Reading a nanobody interface on septicolysin

The target is septicolysin, possibly a single domain of it: MSEMTFTSASAAKFIRRLEDEKARLLTSERENATYVLAQGEEELPPEYDYEQSFAQVDEIDRKVRQVRHALHAFNAVTLIPEEGITIDEALVLMAQLNNKLRRLDMLRSNQAKRRCESGLFHGNAVIEYEYANYDVKRAAEDYRALYERIAELQLRLDLVNQTERFSVEL

The starting binder is a nanobody: QVQLVESGGGLVQAGGSLRLSCAASGFTVSEFQNYWYRQAPGKEREWVAAITSIDGRTEYADSVKGRFTISRDNAKNTVYLQMNSLKPEDTAVYYCYVFISKHYWGQGTQVTVSA

Backbone model:
């Protein structure tokens, strides 16, 4: 076992490389675990070592499990400067703010007052208006402010993900 | 072996100051984010301050902002907490903390602020 040092960014890349290697091993296993002979054909099996295949995948799975666990523990305690929250909290907050941004995007696109087209259900066409039940300009202002807030949080989160470190014994 | 040893606690009157030290061994303080936590009697341990690894930026709990300052001395491999304008509600055991391969805590140092 050896100690490796990661940032959140490098841990994610390391995990991806391991998962890619596992995928290659499993593809090779699926291709070589069986072979076909015609009647009378001399036996010439493809290269496949059952025990080695399981051992290699198990070793990869162990490493991924350990790095993911350490990354989660690291994210749960590591603070983002100027935000006062952990990486884990920031990831949740980022998702929530993006949902709020989508809501504001919809609200800012309404007109404060819009003429409805007359419906066929009103026989004697009556002019109707649709009104926003809130201040549309306020929604547009809030959208811009939130957009800038999200950009700022993302920048601060990216910096921490690239600079703060943890170690894993693999 | 990673070790954290706090010192500098004691009894002080309200409005006074104390400087806590966290001597670190088994790792370099500038390579990891370092923290101070505290635990008052009957309460859960709470975060107080943090300092980032490379650029040394700091962050504080709202209850201590403007009164406490976290710093480090890389040559001595030591993290500090300067506590000014102390209040009775600051009375607690203070711990330094780092996450490396796992959670590492110091044994704590008692700070008591009398009225």
């Amino acid at each position: 076992m050896s100690e490796m040092t990661f940032t959140s960014a490098s841990a994610a890349k390391f995990i991806r490389r391991l998962e890619d290697e596992k995928a290659r091993l499993l593809t090779s296993e699926r291709e070589n675990a069986t072979y076909v002979l015609a009647q009378g054909e001399e036996e010439l099996p493809p290269e496949y070592d059952y025990e080695q295949s399981f051992a290699q995948v198990d070793e990869i799975d162990r490493k991924v499990r350990q790095v993911r666990h350490a990354l989660h523990a690291f994210n749960a305690v590591t603070l983002i400067p100027e935000e006062g929250i952990t990486i884990d909290e920031a990831l949740v907050l980022m998702a929530q703010l993006n949902n709020k941004l989508r809501r504001l995007d919809m609200l800012r696109s309404n007109q404060a007052k819009r003429r409805c087209e007359s419906g066929l259900f009103h026989g004697n066409a009556v002019i109707e208006y649709e009104y926003a039940n809130y201040d549309v300009k306020r929604a547009a202002e809030d959208y811009r402010a939130l957009y800038e807030r999200i950009a700022e949080l993302q920048l601060r989160l990216d910096l921490v993900n690239q600079t703060e470190r943890f170690s894993v014994e693999l | 072996q990673v070790q954290l040893v706090e010192s500098g606690g004691g009894l002080v009157q309200a409005g006074g100051s104390l400087r806590l030290s966290c001597a670190a061994s088994g790792f370099t303080v500038s390579e990891f984010q370092n923290y101070w936590y505290r635990q008052a009697p009957g309460k859960e341990r709470e975060w107080v301050a943090a300092i980032t690894s490379i650029d040394g930026r700091t962050e504080y709990a709202d209850s201590v902002k403007g009164r406490f300052t976290i710093s480090r001395d890389n040559a001595k491999n030591t993290v500090y907490l300067q506590m000014n304008s102390l209040k009775p509600e600051d009375t607690a055991v203070y711990y330094c903390y780092v996450f490396i391969s796992k959670h590492y805590w110091g044994q704590g140092t008692q700070v008591t602020v009398s009225a």

Residues are numbered sequentially along each chain, without an antibody numbering scheme. All structures and outcomes here are computed, so every statement about binding is a prediction rather than a measurement.

The binder's CDR1 lies against target Val77, Leu79 and Arg165. CDR2 meets Pro81, Glu82, Gly84, Thr163 and Glu164, while CDR3 covers a helix bearing Ala73, Phe74 and Val77 and a strand bearing Phe166 and Ser167. Every change below is to the binder.

Problem. Binder Tyr35 hydrogen-bonds to the backbone of target Val77 and rests against Leu79. What does p.Tyr35Lys do?

Solution. Predicted affinity is higher, and this becomes the best design so far. Lysine keeps both interactions, and binder Gln33 gains contact with target Thr78. The flexible chain may let its neighbours settle more closely.

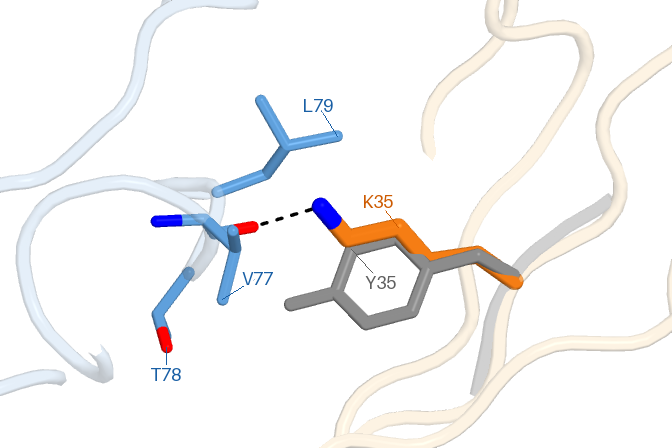
The p.Tyr35Lys change beside target Val77, Thr78 and Leu79, with the old side chain gray, the new one orange and target residues blue. Throughout, dashed lines are the polar contacts of just the one model drawn; some don't hold up in repeat predictions, and the text doesn't count them.

Problem. With Lys35 carried forward, binder Thr52 in CDR2 touches target Pro81 and Glu164. How does p.Thr52Tyr fare?

Solution. It underperforms in silico. Tyrosine keeps those partners, adds target Leu79 and Ile80, and hydrogen-bonds to the Ile80 backbone. The extra contacts do not explain the loss, though the ring may be hard to accommodate.

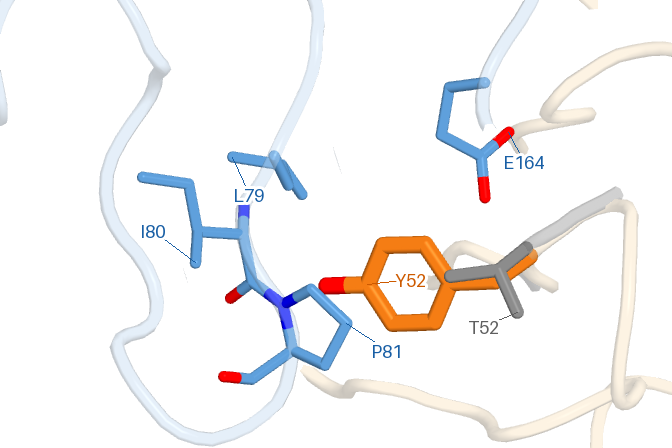
The p.Thr52Tyr change with target Leu79, Ile80, Pro81 and Glu164.

Problem. What about p.Thr52Ser, at the same spot between target Pro81 and Glu164?

Solution. This too is predicted to impair binding. Serine hydrogen-bonds to Glu164 but leaves Pro81, suggesting that threonine's methyl group provides useful packing.

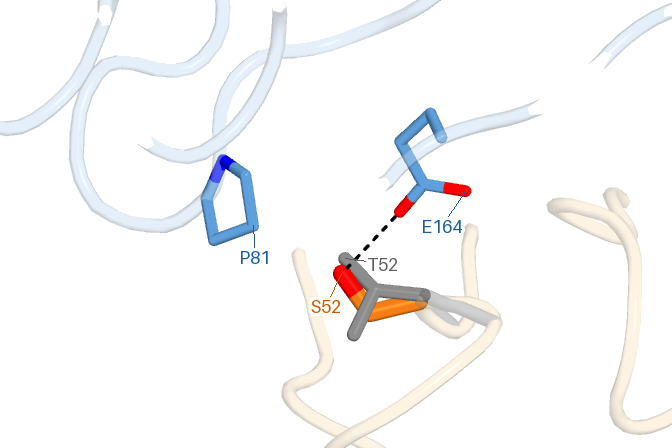
The p.Thr52Ser change with target Pro81 and Glu164.

Problem. Binder Ala50 in CDR2 only grazes target Leu79. What follows from p.Ala50Asn?

Solution. Predicted affinity is much lower. Asparagine presses against Leu79, while binder Gln33 loses its packing there. A larger, polar group probably crowds this hydrophobic spot.

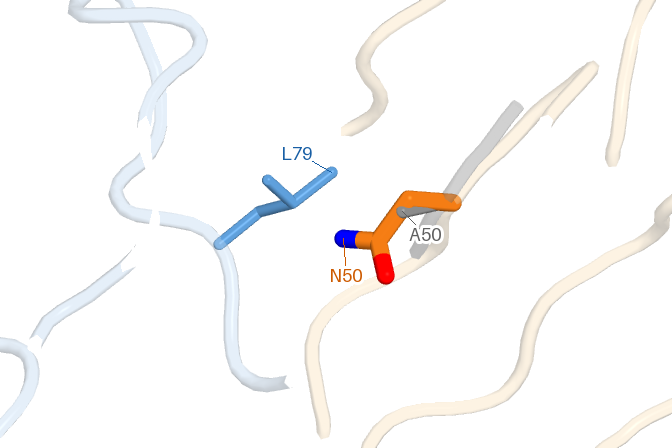
The p.Ala50Asn change with target Leu79.

Problem. Binder Ile54 in CDR2 leans on target Thr163. Does p.Ile54Val matter?

Solution. Predicted affinity is about the same, so Ile54 stays. Valine only brushes Thr163 and Glu164, implying that close packing here contributes little.

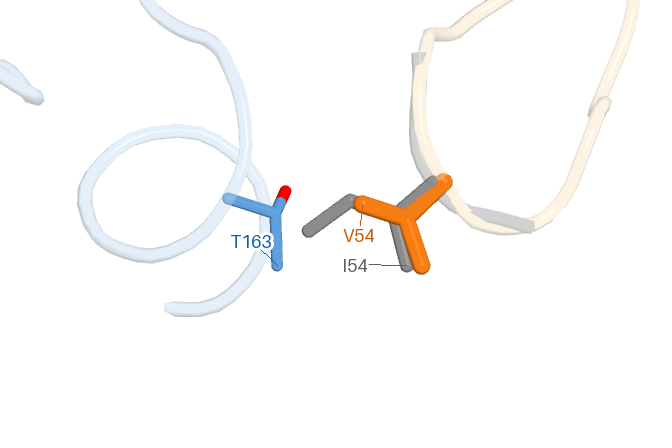
The p.Ile54Val change with target Thr163.

Problem. Binder Phe32 in CDR1 lies against target Arg165 and Phe166. What is the effect of p.Phe32Gln?

Solution. The variant underperforms in silico. Glutamine makes only glancing contact with target Glu164, Arg165 and Phe166, and binder Glu59 loses its packing against Gly84. A broad ring likely covers this surface better than a slender polar chain.

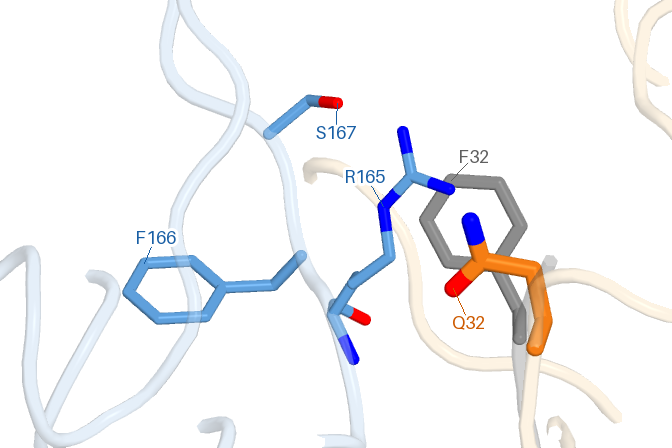
The p.Phe32Gln change with target Arg165, Phe166 and Ser167.

Problem. Binder Gln33 in CDR1 touches target Thr78 and Leu79 and hydrogen-bonds to the Leu79 backbone. How does p.Gln33Asn compare?

Solution. It is predicted to impair binding severely. The variant cannot be placed reliably on the target, so its contacts are unknown. An amide on a chain one carbon shorter may fall short of the backbone.

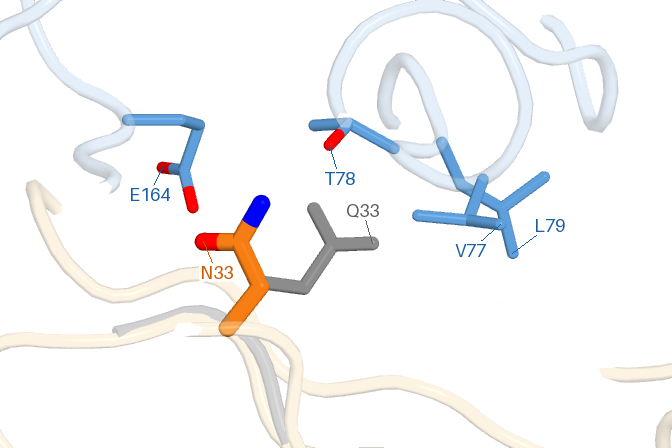
The p.Gln33Asn change, laid onto the earlier design's pose, with target Val77, Thr78, Leu79 and Glu164.

Problem. Binder Ile100 in CDR3 shares a backbone-to-backbone hydrogen bond with target Ser167. What happens with p.Ile100Val?

Solution. Predicted binding is essentially unchanged, and Ile100 is kept. The bond persists, as seems reasonable for an interaction that uses no side-chain atoms.

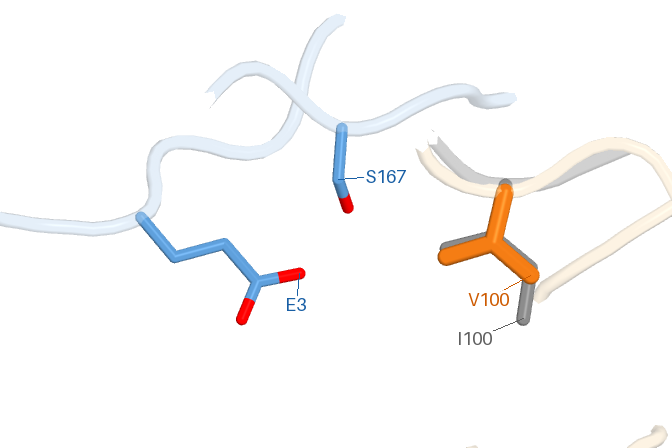
The p.Ile100Val change with target Glu3 and Ser167.

Problem. Binder Phe99 in CDR3 nestles among target Ala73, Phe74, Val77 and Phe166. What does p.Phe99Trp bring?

Solution. Predicted affinity is far lower. Tryptophan retains the helix contacts but loses Phe166. Its double ring is probably too bulky to sit in this hydrophobic patch as phenylalanine does.

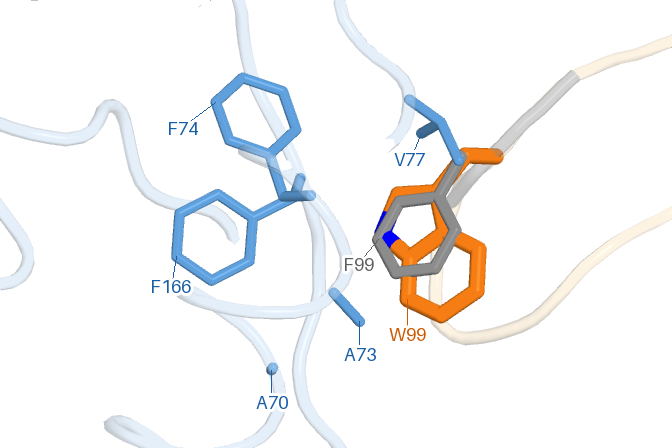
The p.Phe99Trp change with target Ala70, Ala73, Phe74, Val77 and Phe166.

Problem. Binder Tyr97 in CDR3 rests on target Val77. How does p.Tyr97Glu turn out?

Solution. It underperforms badly in silico. Glutamate finds no lasting partner on the target, although binder His103 now touches Val77. A charged group is likely a poor replacement for a ring beside this nonpolar residue.

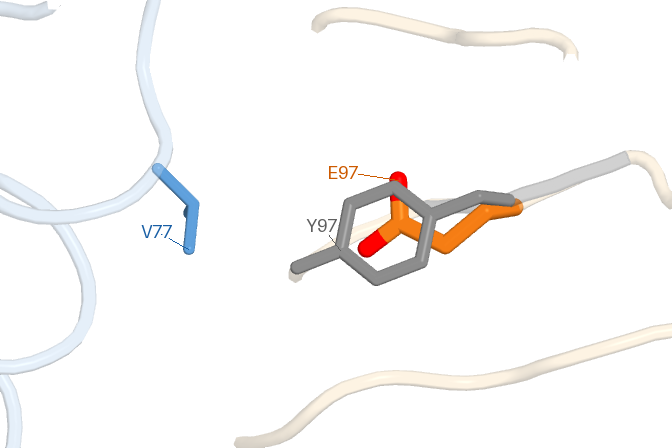
The p.Tyr97Glu change with target Val77.

Problem. Binder Gln33 again holds target Thr78 and Leu79, including the Leu79 backbone. What does p.Gln33Ala do?

Solution. Predicted affinity is sharply lower, and again the binder's placement is uncertain. Taken with asparagine, this suggests that glutamine's reach is needed to present its amide.

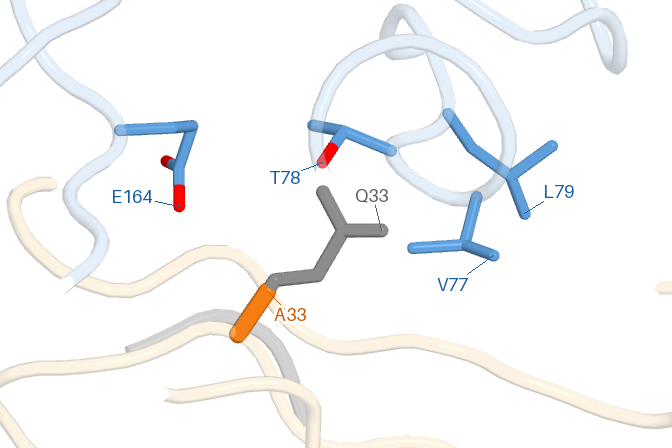
The p.Gln33Ala change, laid onto the earlier design's pose, with target Val77, Thr78, Leu79 and Glu164.

Problem. Binder Arg57 in CDR2 touches target Pro81 and forms a salt bridge with Glu82. What comes of p.Arg57Asn?

Solution. The change is predicted to impair binding. Asparagine keeps Pro81 but loses the charge pair, the likeliest cause. Elsewhere, binder Glu59 gains packing against Glu82, and binder Phe32 parts from Phe166.

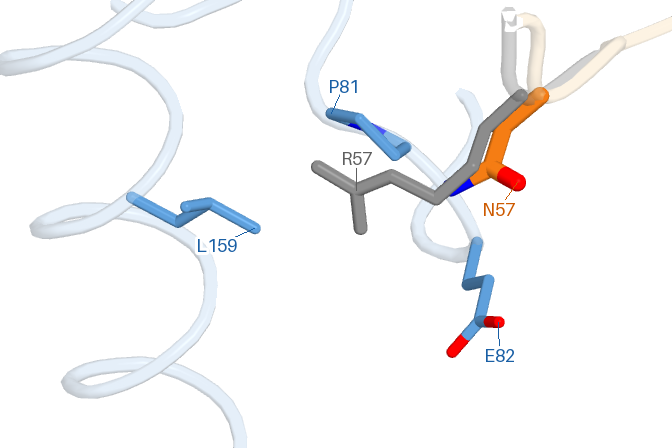
The p.Arg57Asn change with target Pro81, Glu82 and Leu159.

Problem. Binder Ser101 in CDR3 skims target Ser167. Does p.Ser101Thr make a difference?

Solution. The designs are roughly level in silico, so Ser101 remains. Threonine sits more firmly against Ser167, apparently to little effect.

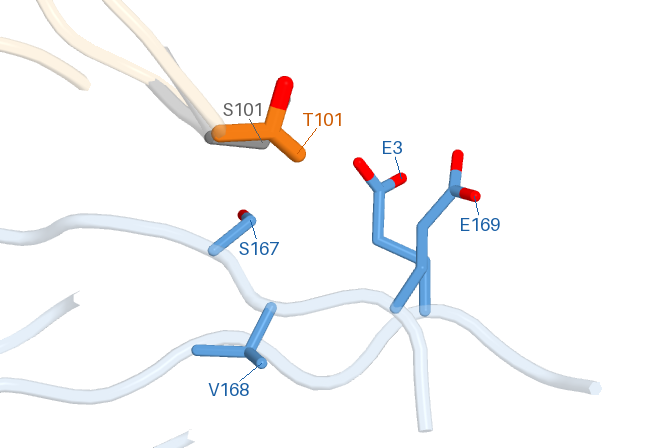
The p.Ser101Thr change with target Glu3, Ser167, Val168 and Glu169.

Problem. Binder Thr52 still contacts target Pro81 and Glu164. How does p.Thr52Ile perform?

Solution. Predicted affinity is lower. Isoleucine keeps only Pro81. Binder Ser101 gains packing against Ser167, but binder Phe32 and Glu59 lose theirs against Phe166 and Gly84, respectively. Alongside tyrosine and serine, this suggests a site suited to threonine's compact mix of methyl and hydroxyl.

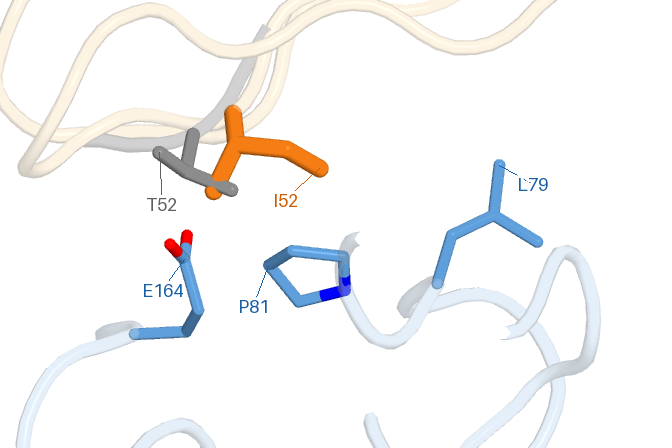
The p.Thr52Ile change with target Leu79, Pro81 and Glu164.

Problem. Binder Glu59 in CDR2 hydrogen-bonds to the backbone of target Glu82 and touches Gly84. What results from p.Glu59Leu?

Solution. It outperforms the best design so far in silico and is kept. Leucine trades those contacts for target Leu79 and Pro81. Covering nonpolar surface, and removing a negative charge near Glu82, plausibly outweigh the lost hydrogen bond.

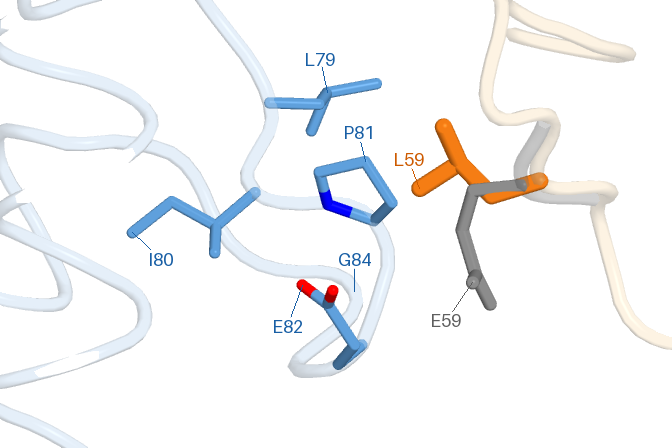
The p.Glu59Leu change with target Leu79, Ile80, Pro81, Glu82 and Gly84.

The best design overall combines p.Tyr35Lys and p.Glu59Leu: QVQLVESGGGLVQAGGSLRLSCAASGFTVSEFQNKWYRQAPGKEREWVAAITSIDGRTLYADSVKGRFTISRDNAKNTVYLQMNSLKPEDTAVYYCYVFISKHYWGQGTQVTVSA

Its predicted affinity is far higher than that of the starting design, though the modelled interface carries only moderate confidence.

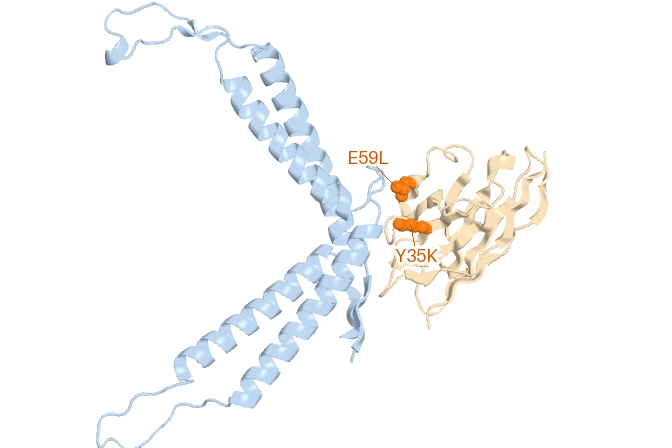
The final complex, with the target pale blue, the binder pale orange and side chains that differ from the start as orange spheres.

On this target, the predictions favor a binder that grips the stretch from Val77 to Glu82. Binder Lys35 and Gln33 supply long hydrogen-bond donors for its backbone, Trp47 and Leu59 give nonpolar cover around target Leu79, and Arg57 offers a positive charge to target Glu82. Binder Phe99 fits between the helix and target Phe166, with Phe32 covering Arg165 and Phe166. Tyrosine is preferred to glutamate at binder position 97, although it is not among the final model's contacts.

The predictions also favor small Ala50 and compact Thr52 in the binder, while positions 54, 100 and 101 tolerate the conservative swaps tried. They argue against shortening Gln33, enlarging Phe99, replacing the rings at 32 or 97 with polar chains, or assuming that more contacts make a better design.